# An antibody Fv against the helix-and-strand face of a DUF6894 protein

The surface covered by the starting Fv was a largely hydrophobic patch on the DUF6894 domain-containing protein of Aureimonas sp. Leaf454, where two helices lay beside a strand with accessible backbone.

Target: MRYFFHVRQHSALLKDDDGIELDGIDIVLQEATAGARDIMAERLKQGCPLDVNTTFEVHDEAGSVVLSLSFASVLLMSIKPIEPQIHAPQGRGKAATASSRRP

Starting Fv: VH: QVQLVQSGAEVKKPGASVKVSCETSGYTFTSYYISWVRQAPGHGLEWMGWIDPDSGTTNYAQKLQGRVTMTTDTSTSTAYMELRSLRSDDTAVYYCARYLLPILGMDYWGQGTLVTVSS VL: DIQMTQSPSSVSASVGDRVTITCRASQGIQGYVAWFQHKPGKAPKLLIYAANRLQSGVPSRFSGSGSGTDFTLTISSLQPEDFATYYCQQDIISPATFGQGTRLEIK

Predicted starting complex, target first:
Amino acid sequence: MRYFFHVRQHSALLKDDDGIELDGIDIVLQEATAGARDIMAERLKQGCPLDVNTTFEVHDEAGSVVLSLSFASVLLMSIKPIEPQIHAPQGRGKAATASSRRP
Amino acid sequence: QVQLVQSGAEVKKPGASVKVSCETSGYTFTSYYISWVRQAPGHGLEWMGWIDPDSGTTNYAQKLQGRVTMTTDTSTSTAYMELRSLRSDDTAVYYCARYLLPILGMDYWGQGTLVTVSS
Amino acid sequence: DIQMTQSPSSVSASVGDRVTITCRASQGIQGYVAWFQHKPGKAPKLLIYAANRLQSGVPSRFSGSGSGTDFTLTISSLQPEDFATYYCQQDIISPATFGQGTRLEIK
Repeated sequence: MRYFFHVRQHSALLKDDDGIELDGIDIVLQEATAGARDIMAERLKQGCPLDVNTTFEVHDEAGSVVLSLSFASVLLMSIKPIEPQIHAPQGRGKAATASSRRP
Repeated sequence: QVQLVQSGAEVKKPGASVKVSCETSGYTFTSYYISWVRQAPGHGLEWMGWIDPDSGTTNYAQKLQGRVTMTTDTSTSTAYMELRSLRSDDTAVYYCARYLLPILGMDYWGQGTLVTVSS
Repeated sequence: DIQMTQSPSSVSASVGDRVTITCRASQGIQGYVAWFQHKPGKAPKLLIYAANRLQSGVPSRFSGSGSGTDFTLTISSLQPEDFATYYCQQDIISPATFGQGTRLEIK
């Protein structure tokens, strides 16, 4: 089936007009994850800030959203929890980053 | 404090529509999605869809596509869920929940709204 | 749709017991699993997100583990307030889906 990997940055949607043939939603999740990692790795190499609110909004041929993967989610999965010294009572928002970098 | 306060219980006949409101406070309304979840008597939780108040983007469960509409009013920090062409199996408690992103979960929930559909 | 299958459907336990509930996804979903506690007449309560991260304000006796397709929720020492129905959920692949629930009852 053909899937379209649109990129959402806040209200802007950068459309993938071509799409890609993939054999199942588990492969779609793997490809979205790898793509997010590649983009963030390149940003880090260039010394650029990560925009963790960027999201892959993957659509099927009917235009339905089948998967929405934020770069924040991918990053959070790649970061070991920081050893707690005190609890951080911070709220989370769409603009908030999930970056818990090692000091 | 983060709060989500839903409209009161409703009794409807088959074929009618219902619109449940979810008034939020204690956080920036446009920074989080609103997700809707329902539970029919004797059944588990069922996800209905979400709306992004910032962009108006929606994502509906396929089984409800064509019958459900989710909207927001940012001036009142209120989300709405309308379900049309009601059936007896739409009898359920309907919840709204604040939803950041898939991995970050539905962390604050409304109190629930009982909708009874009976002939 | 991704099916989330919980086991067991119900469990009877005593205060102080260790309880483990499992959840299996029909396809790989990495760590995109949340666990909820639901008591009659109340809204569901988020316990665990991202498979193993404890939500703020949730007691440390709750823990989650797993990746891929197999996930667990553990209560290390059951308390009287823990008798409820527990649901796992995946929300990465649309539509988001819940497990059928596990009822935890007092023995």

Every structure and binding verdict here was predicted from a modeled interface, not measured. Binder residues carry H: or L: for the heavy or light chain, and target residues have no prefix. Numbering is sequential along each chain, with no antibody scheme applied.

At the outset the light chain made most of the contacts, reaching I25, L29 and T33 on one helix, V66 and L69 on the strand, and S73, L76 and M77 on the helix that follows. CDR-H3 also rested on that last helix.

## H:S31Q, L:Q30F and L:S94W

H:S31 in CDR-H1 had no persistent contact with the target. L:Q30 in CDR-L1 lay against L29 and hydrogen-bonded to T33, while L:S94 in CDR-L3 sat against V66, paired with it backbone to backbone. Modeling suggested that, with these three mutations, the binder lost a great deal of affinity.

The candidate could not be placed reliably on the target, so there were no new contacts to interpret, and no single mutation could be blamed. The starting design remained the running best.

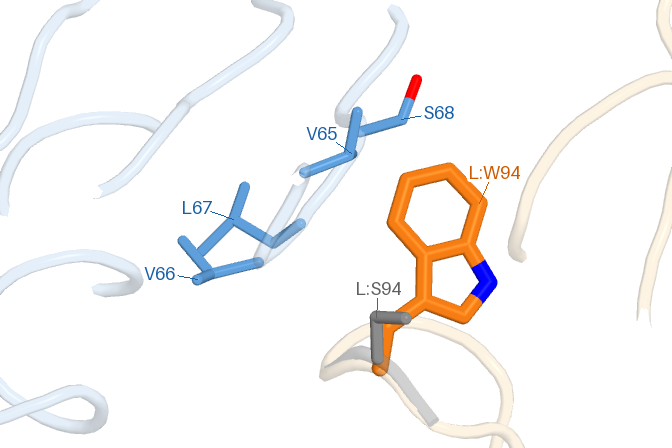
L:S94W beside target V65 to S68, with the old side chain in gray, the new one in orange and target residues in blue. These views use one predicted model apiece and draw its polar contacts as dashes; only those that persist from model to model count as bonds in the text.

## H:I103D and L:Q30Y

H:I103 in CDR-H3 rested on S73, L76 and M77, and L:Q30 contacted L29 and T33. Predicted binding by this variant surpassed that of the running best, and both mutations were carried forward.

The pose shifted. H:D103 lay against L69 and S70, hydrogen-bonding to the S70 backbone and to the side chains of S70 and S73. L:Y30 covered L29 and T33 without the old hydrogen bond. More of the heavy chain engaged: H:T57 bonded to R8, H:N59 met V65 and H:P102 met S68. A carboxylate is a good acceptor for clustered hydroxyls and a backbone amide, which plausibly explained the gain, although the tyrosine's share could not be separated.

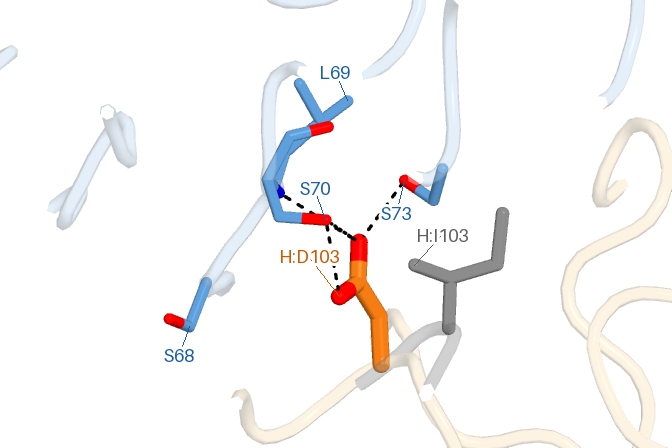
H:I103D with target S68, L69, S70 and S73, the old binder superposed on the new pose.

## L:Y32L

L:Y32 in CDR-L1 spanned L29, L69, S73 and M77. Scoring L:Y32L suggested essentially unchanged binding, and the tyrosine stayed.

Leucine reached only S73 and M77, but H:L104 picked up L76, and L:Y30 touched V74 and hydrogen-bonded to R37. These adjustments may have offset the smaller side chain.

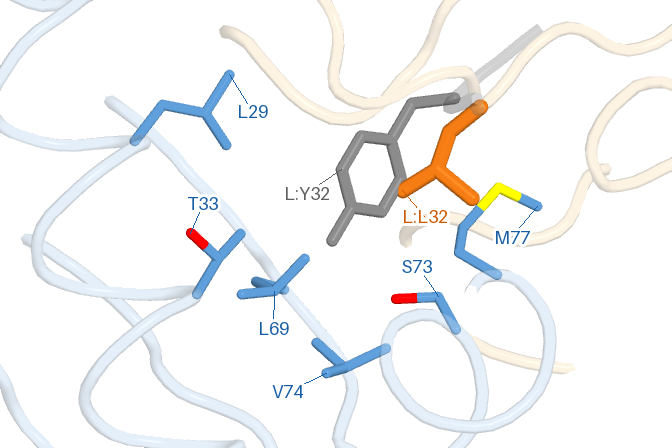
L:Y32L among target L29, L69, S73 and M77.

## L:I29V

L:I29 in CDR-L1 only grazed the target's L29. In the model, the binder gained affinity upon L:I29V, and this candidate became the running best.

Valine made the same marginal contact. Elsewhere, L:Y32 gained a hydrogen bond to S73 and framework residue L:Y49 met L76, while H:L101 eased away from S70 and H:D103 lost its packing against L69 and S70 but kept its hydrogen bonds. The benefit was probably indirect, perhaps a change in how CDR-L1 settled.

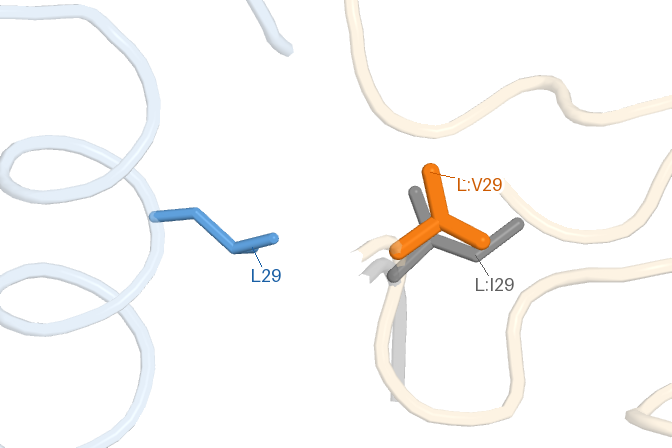
L:I29V near target L29.

## H:L101I and H:D103I

In CDR-H3, H:L101 lay against A72 and S73, and H:D103 held its hydrogen bonds to S70 and S73. Computed binding by this variant trailed far behind that of the running best, and it was dropped.

H:I101 only brushed S68, S70 and S73. The restored H:I103 returned to S73, L76 and M77, and the pose shifted, separating H:W50 from V65 and H:D54 from S11. Despite the accompanying mutation, this supported the idea that the aspartate's polar contacts held the heavy chain in a position that let CDR-H2 engage.

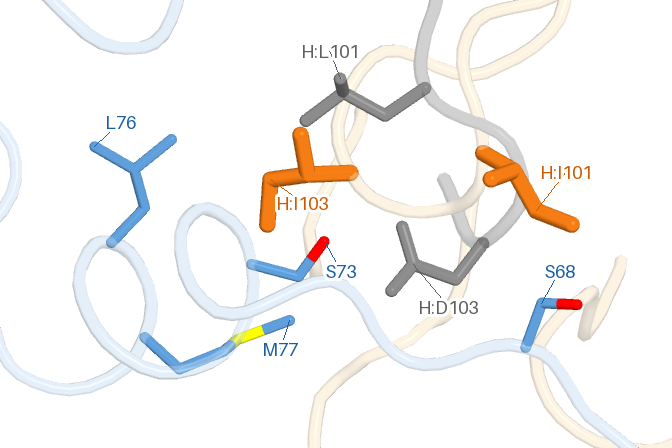
H:D103I and H:L101I with target S68, S73, L76 and M77, the old binder superposed on the new pose.

## L:I92L, L:I93R and L:S94G

These CDR-L3 residues bridged helix and strand: L:I92 touched L29, L67 and L69, L:I93 touched I25, and L:S94 paired with V66. Scoring the triple mutation suggested much poorer binding, so it was not kept.

The Fv adopted a different pose. L:L92 met I39 and E42 and bonded through its backbone to Q46, L:R93 formed salt bridges with D38 and E42, and L:G94 made only glancing contact. A charge facing hydrophobic I25, or a more flexible backbone opposite V66, could have undermined the original site, and the new salt bridges apparently did not compensate.

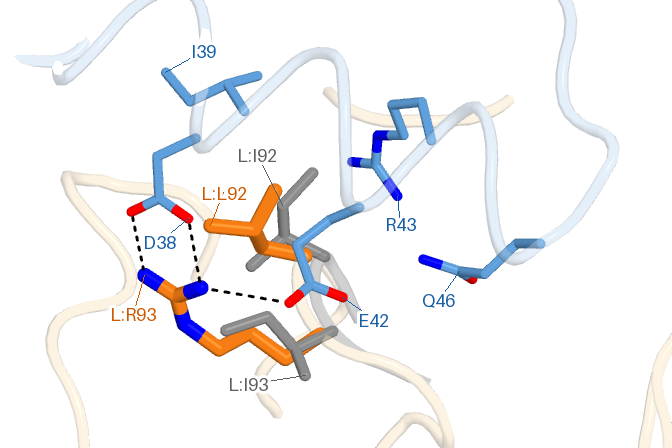
L:I92L and L:I93R with target D38, I39, E42 and Q46, the old binder superposed on the new pose.

## L:S94N

Here L:S94, the backbone partner of V66, was changed alone. Modeling suggested that the binder lost affinity upon L:S94N, and serine was retained.

Asparagine preserved the V66 contacts and added a hydrogen bond to the V65 backbone. CDR-H3 gained packing against S70 and L76, but H:W50 lost V65 and L:Y49 lost L76. The contacts did not clearly explain the decline; accommodating the amide beside the strand may have cost more than its hydrogen bond returned.

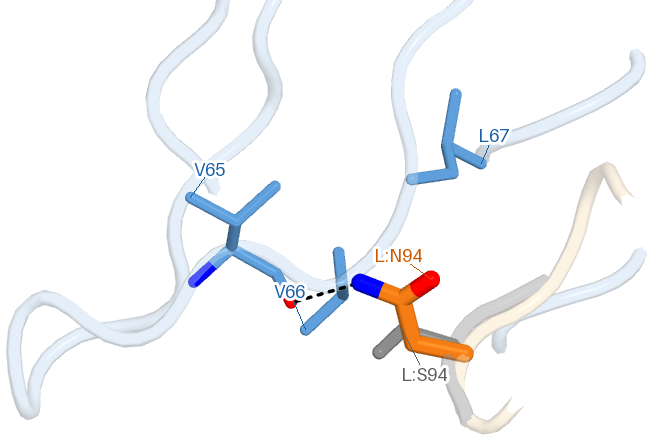
L:S94N alongside target V65, V66 and L67.

## L:Y32H and L:R53Y

L:Y32 contacted L69, S73 and M77, with a hydrogen bond to S73. L:R53 in CDR-L2 bonded to the backbones of L76 and I79 and lay against L76 and P81. Predicted binding by the double variant resembled that of the running best, which stayed in place.

Histidine kept only M77, while L:Y53 retained the packing and backbone bond at L76. L:Y49 left L76, but H:L101 and H:D103 closed on S70, and L:Y30 met the target's Q30. Neither original side chain seemed indispensable.

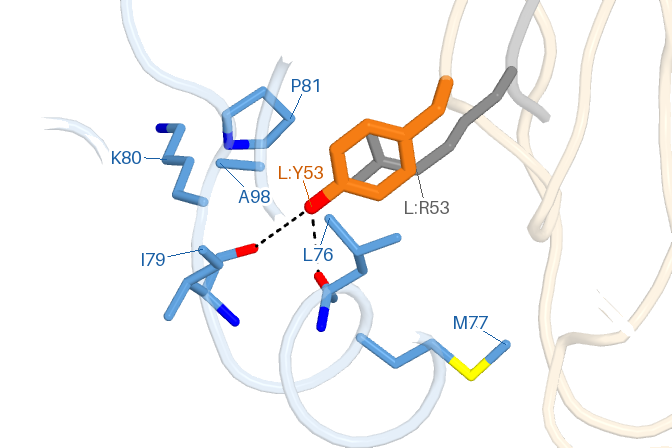
L:R53Y near target L76, M77, I79 and P81.

## L:Y32P, L:Y49N and L:I93T

L:Y32 sat over L69, S73 and M77, L:Y49 over L76, and L:I93 over I25. Scoring this combination pointed to far poorer binding, and it was set aside.

No trustworthy pose emerged. All three mutations reduced the nonpolar surface offered to the target, and proline might also have distorted CDR-L1, but their effects could not be disentangled.

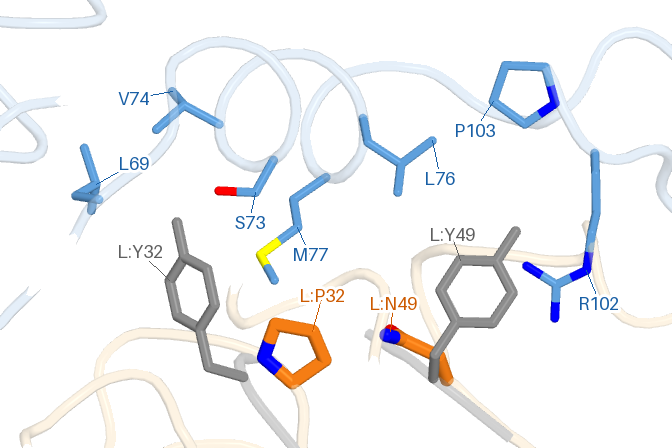
L:Y32P and L:Y49N with target L69, S73, L76 and M77, the variant superposed on the earlier pose.

## L:G28Y and L:S56P

L:G28 in CDR-L1 just reached L29, and L:S56 in CDR-L2 made no lasting contact. With both mutated, the binder was predicted to lose affinity, and neither change was kept.

The new residues engaged the target no more than the old ones. H:D103 gained packing against S70, while L:Y49 lost L76 and L:I92 lost L67. Removing a glycine and introducing a proline both restrict the backbone, so altered loop geometry was a possible cause.

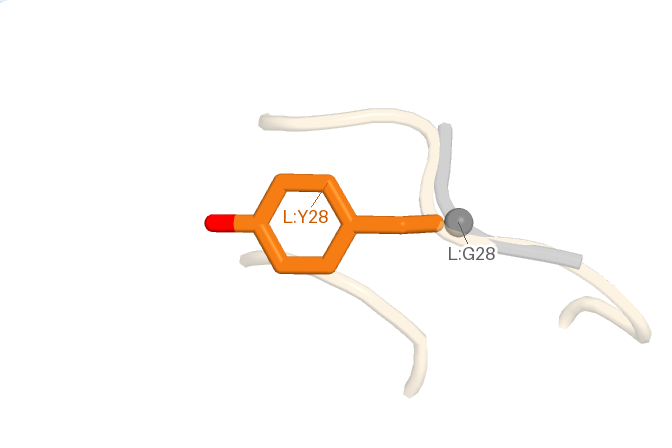
L:G28Y, with no target residue close enough to be drawn.

## H:F29S, H:Y99G and H:L101F

Neither H:F29 in CDR-H1 nor H:Y99 in CDR-H3 consistently touched the target, whereas H:L101 lay on A72 and S73. Modeled binding by this variant exceeded that of the running best, and all three mutations were carried forward.

H:F101 lay across N53, T55 and S70, where small polar side chains could leave room for a flat ring. H:D103 gained packing against S70 and H:L104 against L76, while L:Y32 lost L69 and L:Y49 lost L76. The ring offered the most visible explanation, but the other two mutations could have helped by reshaping the loops.

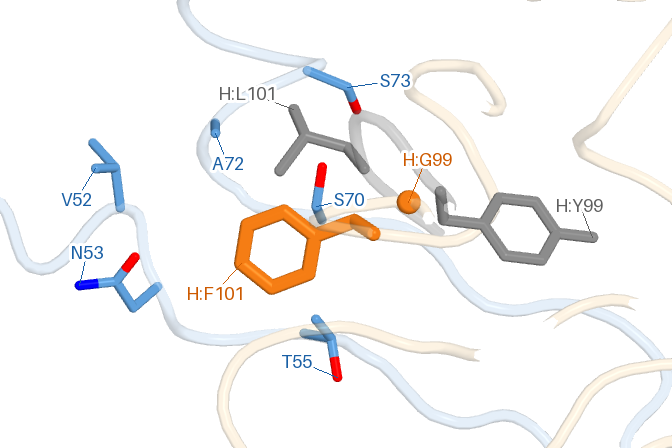
H:L101F and H:Y99G with target N53, T55, S70, A72 and S73.

## H:P102S

H:P102 in CDR-H3 by now only skimmed S68. Scoring H:P102S suggested little change in binding, and proline stayed.

Serine skimmed S68 in the same way, and H:F101 added contact with A72. The loop apparently did not depend on proline's rigidity.

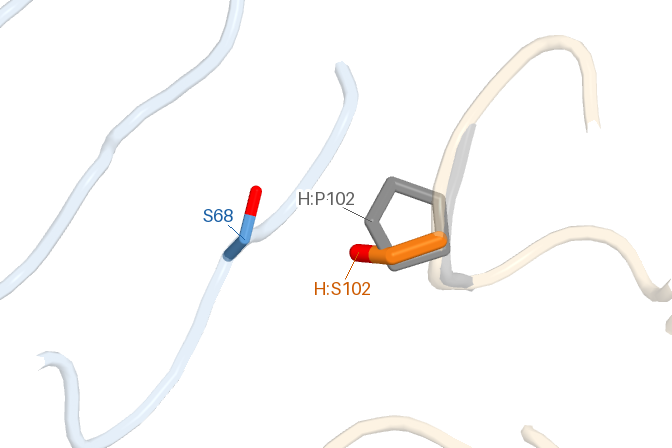
H:P102S next to target S68.

## L:G28L, L:I92L and L:S94T

L:G28 lay at the fringe of L29, L:I92 nestled among L29, L67 and L69, and L:S94 paired with V66. Modeling indicated a large loss of affinity upon these mutations, leaving the running best unchanged.

L:L28 remained peripheral, L:L92 no longer reached L67, and L:T94 kept V66 while bonding to the V65 backbone, as asparagine had. Packing was lost between H:D103 and S70 and between L:Y30 and T33, though H:F101 gained A72 and L:Y32 regained L69. These modest changes hardly accounted for so large a drop. CDR-L3 may have needed a precise shape, or the glycine may have mattered.

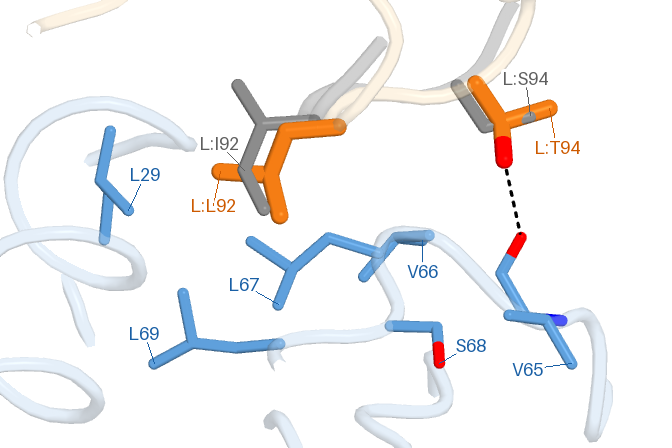
L:I92L and L:S94T with target L29 and V65 to L69.

## L:Y30N and L:R53S

L:Y30 covered L29 and T33, and L:R53 lay on L76 and bonded to the L76 and I79 backbones. Binding by this variant was predicted to be much like that of the running best, and it was not adopted.

Asparagine kept L29 and hydrogen-bonded to T33, as the original glutamine had. L:S53 scarcely reached L76, where L:Y49 took over from H:L104, and H:F101 gained A72. The arginine's hydrogen bonds again seemed to contribute little overall, perhaps because water competes well at an interface rim.

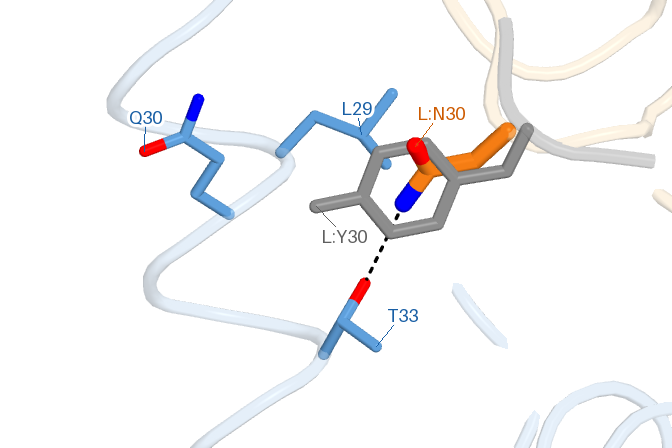
L:Y30N against target L29, Q30 and T33.

## H:D54N and H:S55Q

In CDR-H2, H:D54 touched S11 and bonded to its backbone, while H:S55 lightly brushed R8 and S11. Scoring the pair suggested about the same binding, so the running best stood.

H:N54 still touched S11 but lost the hydrogen bond. H:Q55 supplied one instead, lying against R8 and S11, and H:D52 formed a salt bridge with R8. The loop appeared to have traded one polar arrangement for an equivalent one.

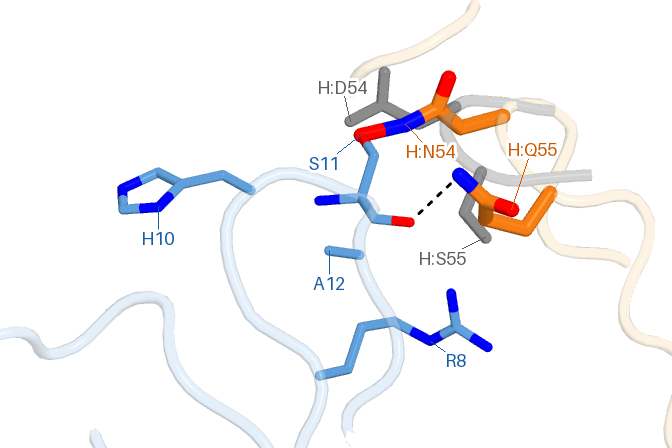
H:S55Q and H:D54N near target R8, H10, S11 and A12.

## The final design

The best design overall carried H:F29S, H:Y99G, H:L101F, H:I103D, L:I29V and L:Q30Y. It was predicted to bind far better than the starting Fv, and its interface was modeled with confidence.

Final Fv: VH: QVQLVQSGAEVKKPGASVKVSCETSGYTSTSYYISWVRQAPGHGLEWMGWIDPDSGTTNYAQKLQGRVTMTTDTSTSTAYMELRSLRSDDTAVYYCARGLFPDLGMDYWGQGTLVTVSS VL: DIQMTQSPSSVSASVGDRVTITCRASQGVYGYVAWFQHKPGKAPKLLIYAANRLQSGVPSRFSGSGSGTDFTLTISSLQPEDFATYYCQQDIISPATFGQGTRLEIK

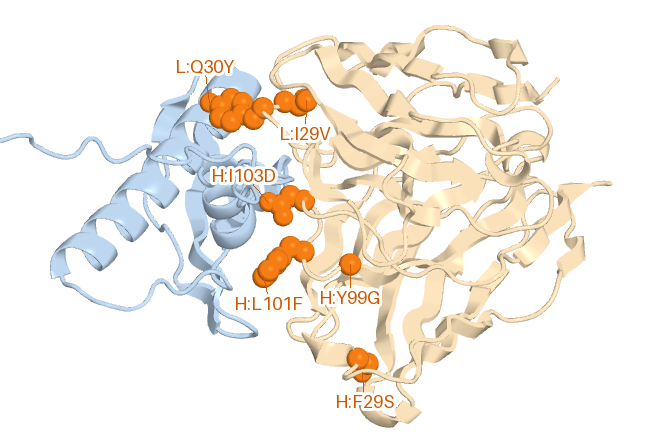
The whole final complex, with the target in pale blue, the binder in pale orange and side chains that differ from the start as orange spheres.

## What this target wanted from a binder

The predictions favored a polar anchor surrounded by hydrophobic packing. In CDR-H3 that meant H:D103 bonding to S70 and S73, flanked by aromatic H:F101 over N53 and T55 and aliphatic H:L104 against L76, although neither the aspartate nor the phenylalanine was tested alone. In CDR-L3 they favored branched hydrophobes, L:I92 and L:I93, against I25, L29, L67 and L69, with L:S94 pairing with the V66 backbone. Just behind the contact surface, L:V29 was preferred to isoleucine.

The predictions were more permissive around this core. Asparagine could replace L:Y30, leucine or histidine L:Y32, and tyrosine or serine L:R53. CDR-H2, which covered V65 through H:W50 and H:N59, accepted another polar arrangement toward R8 and S11.

The models argued against replacing L:S94, since every candidate that did so fared worse, even with an added hydrogen bond. On evidence from combined mutations only, they also discouraged exchanging H:D103 for isoleucine, altering the CDR-L3 isoleucines, putting a bulky residue in place of L:G28, and replacing L:Y32 with proline.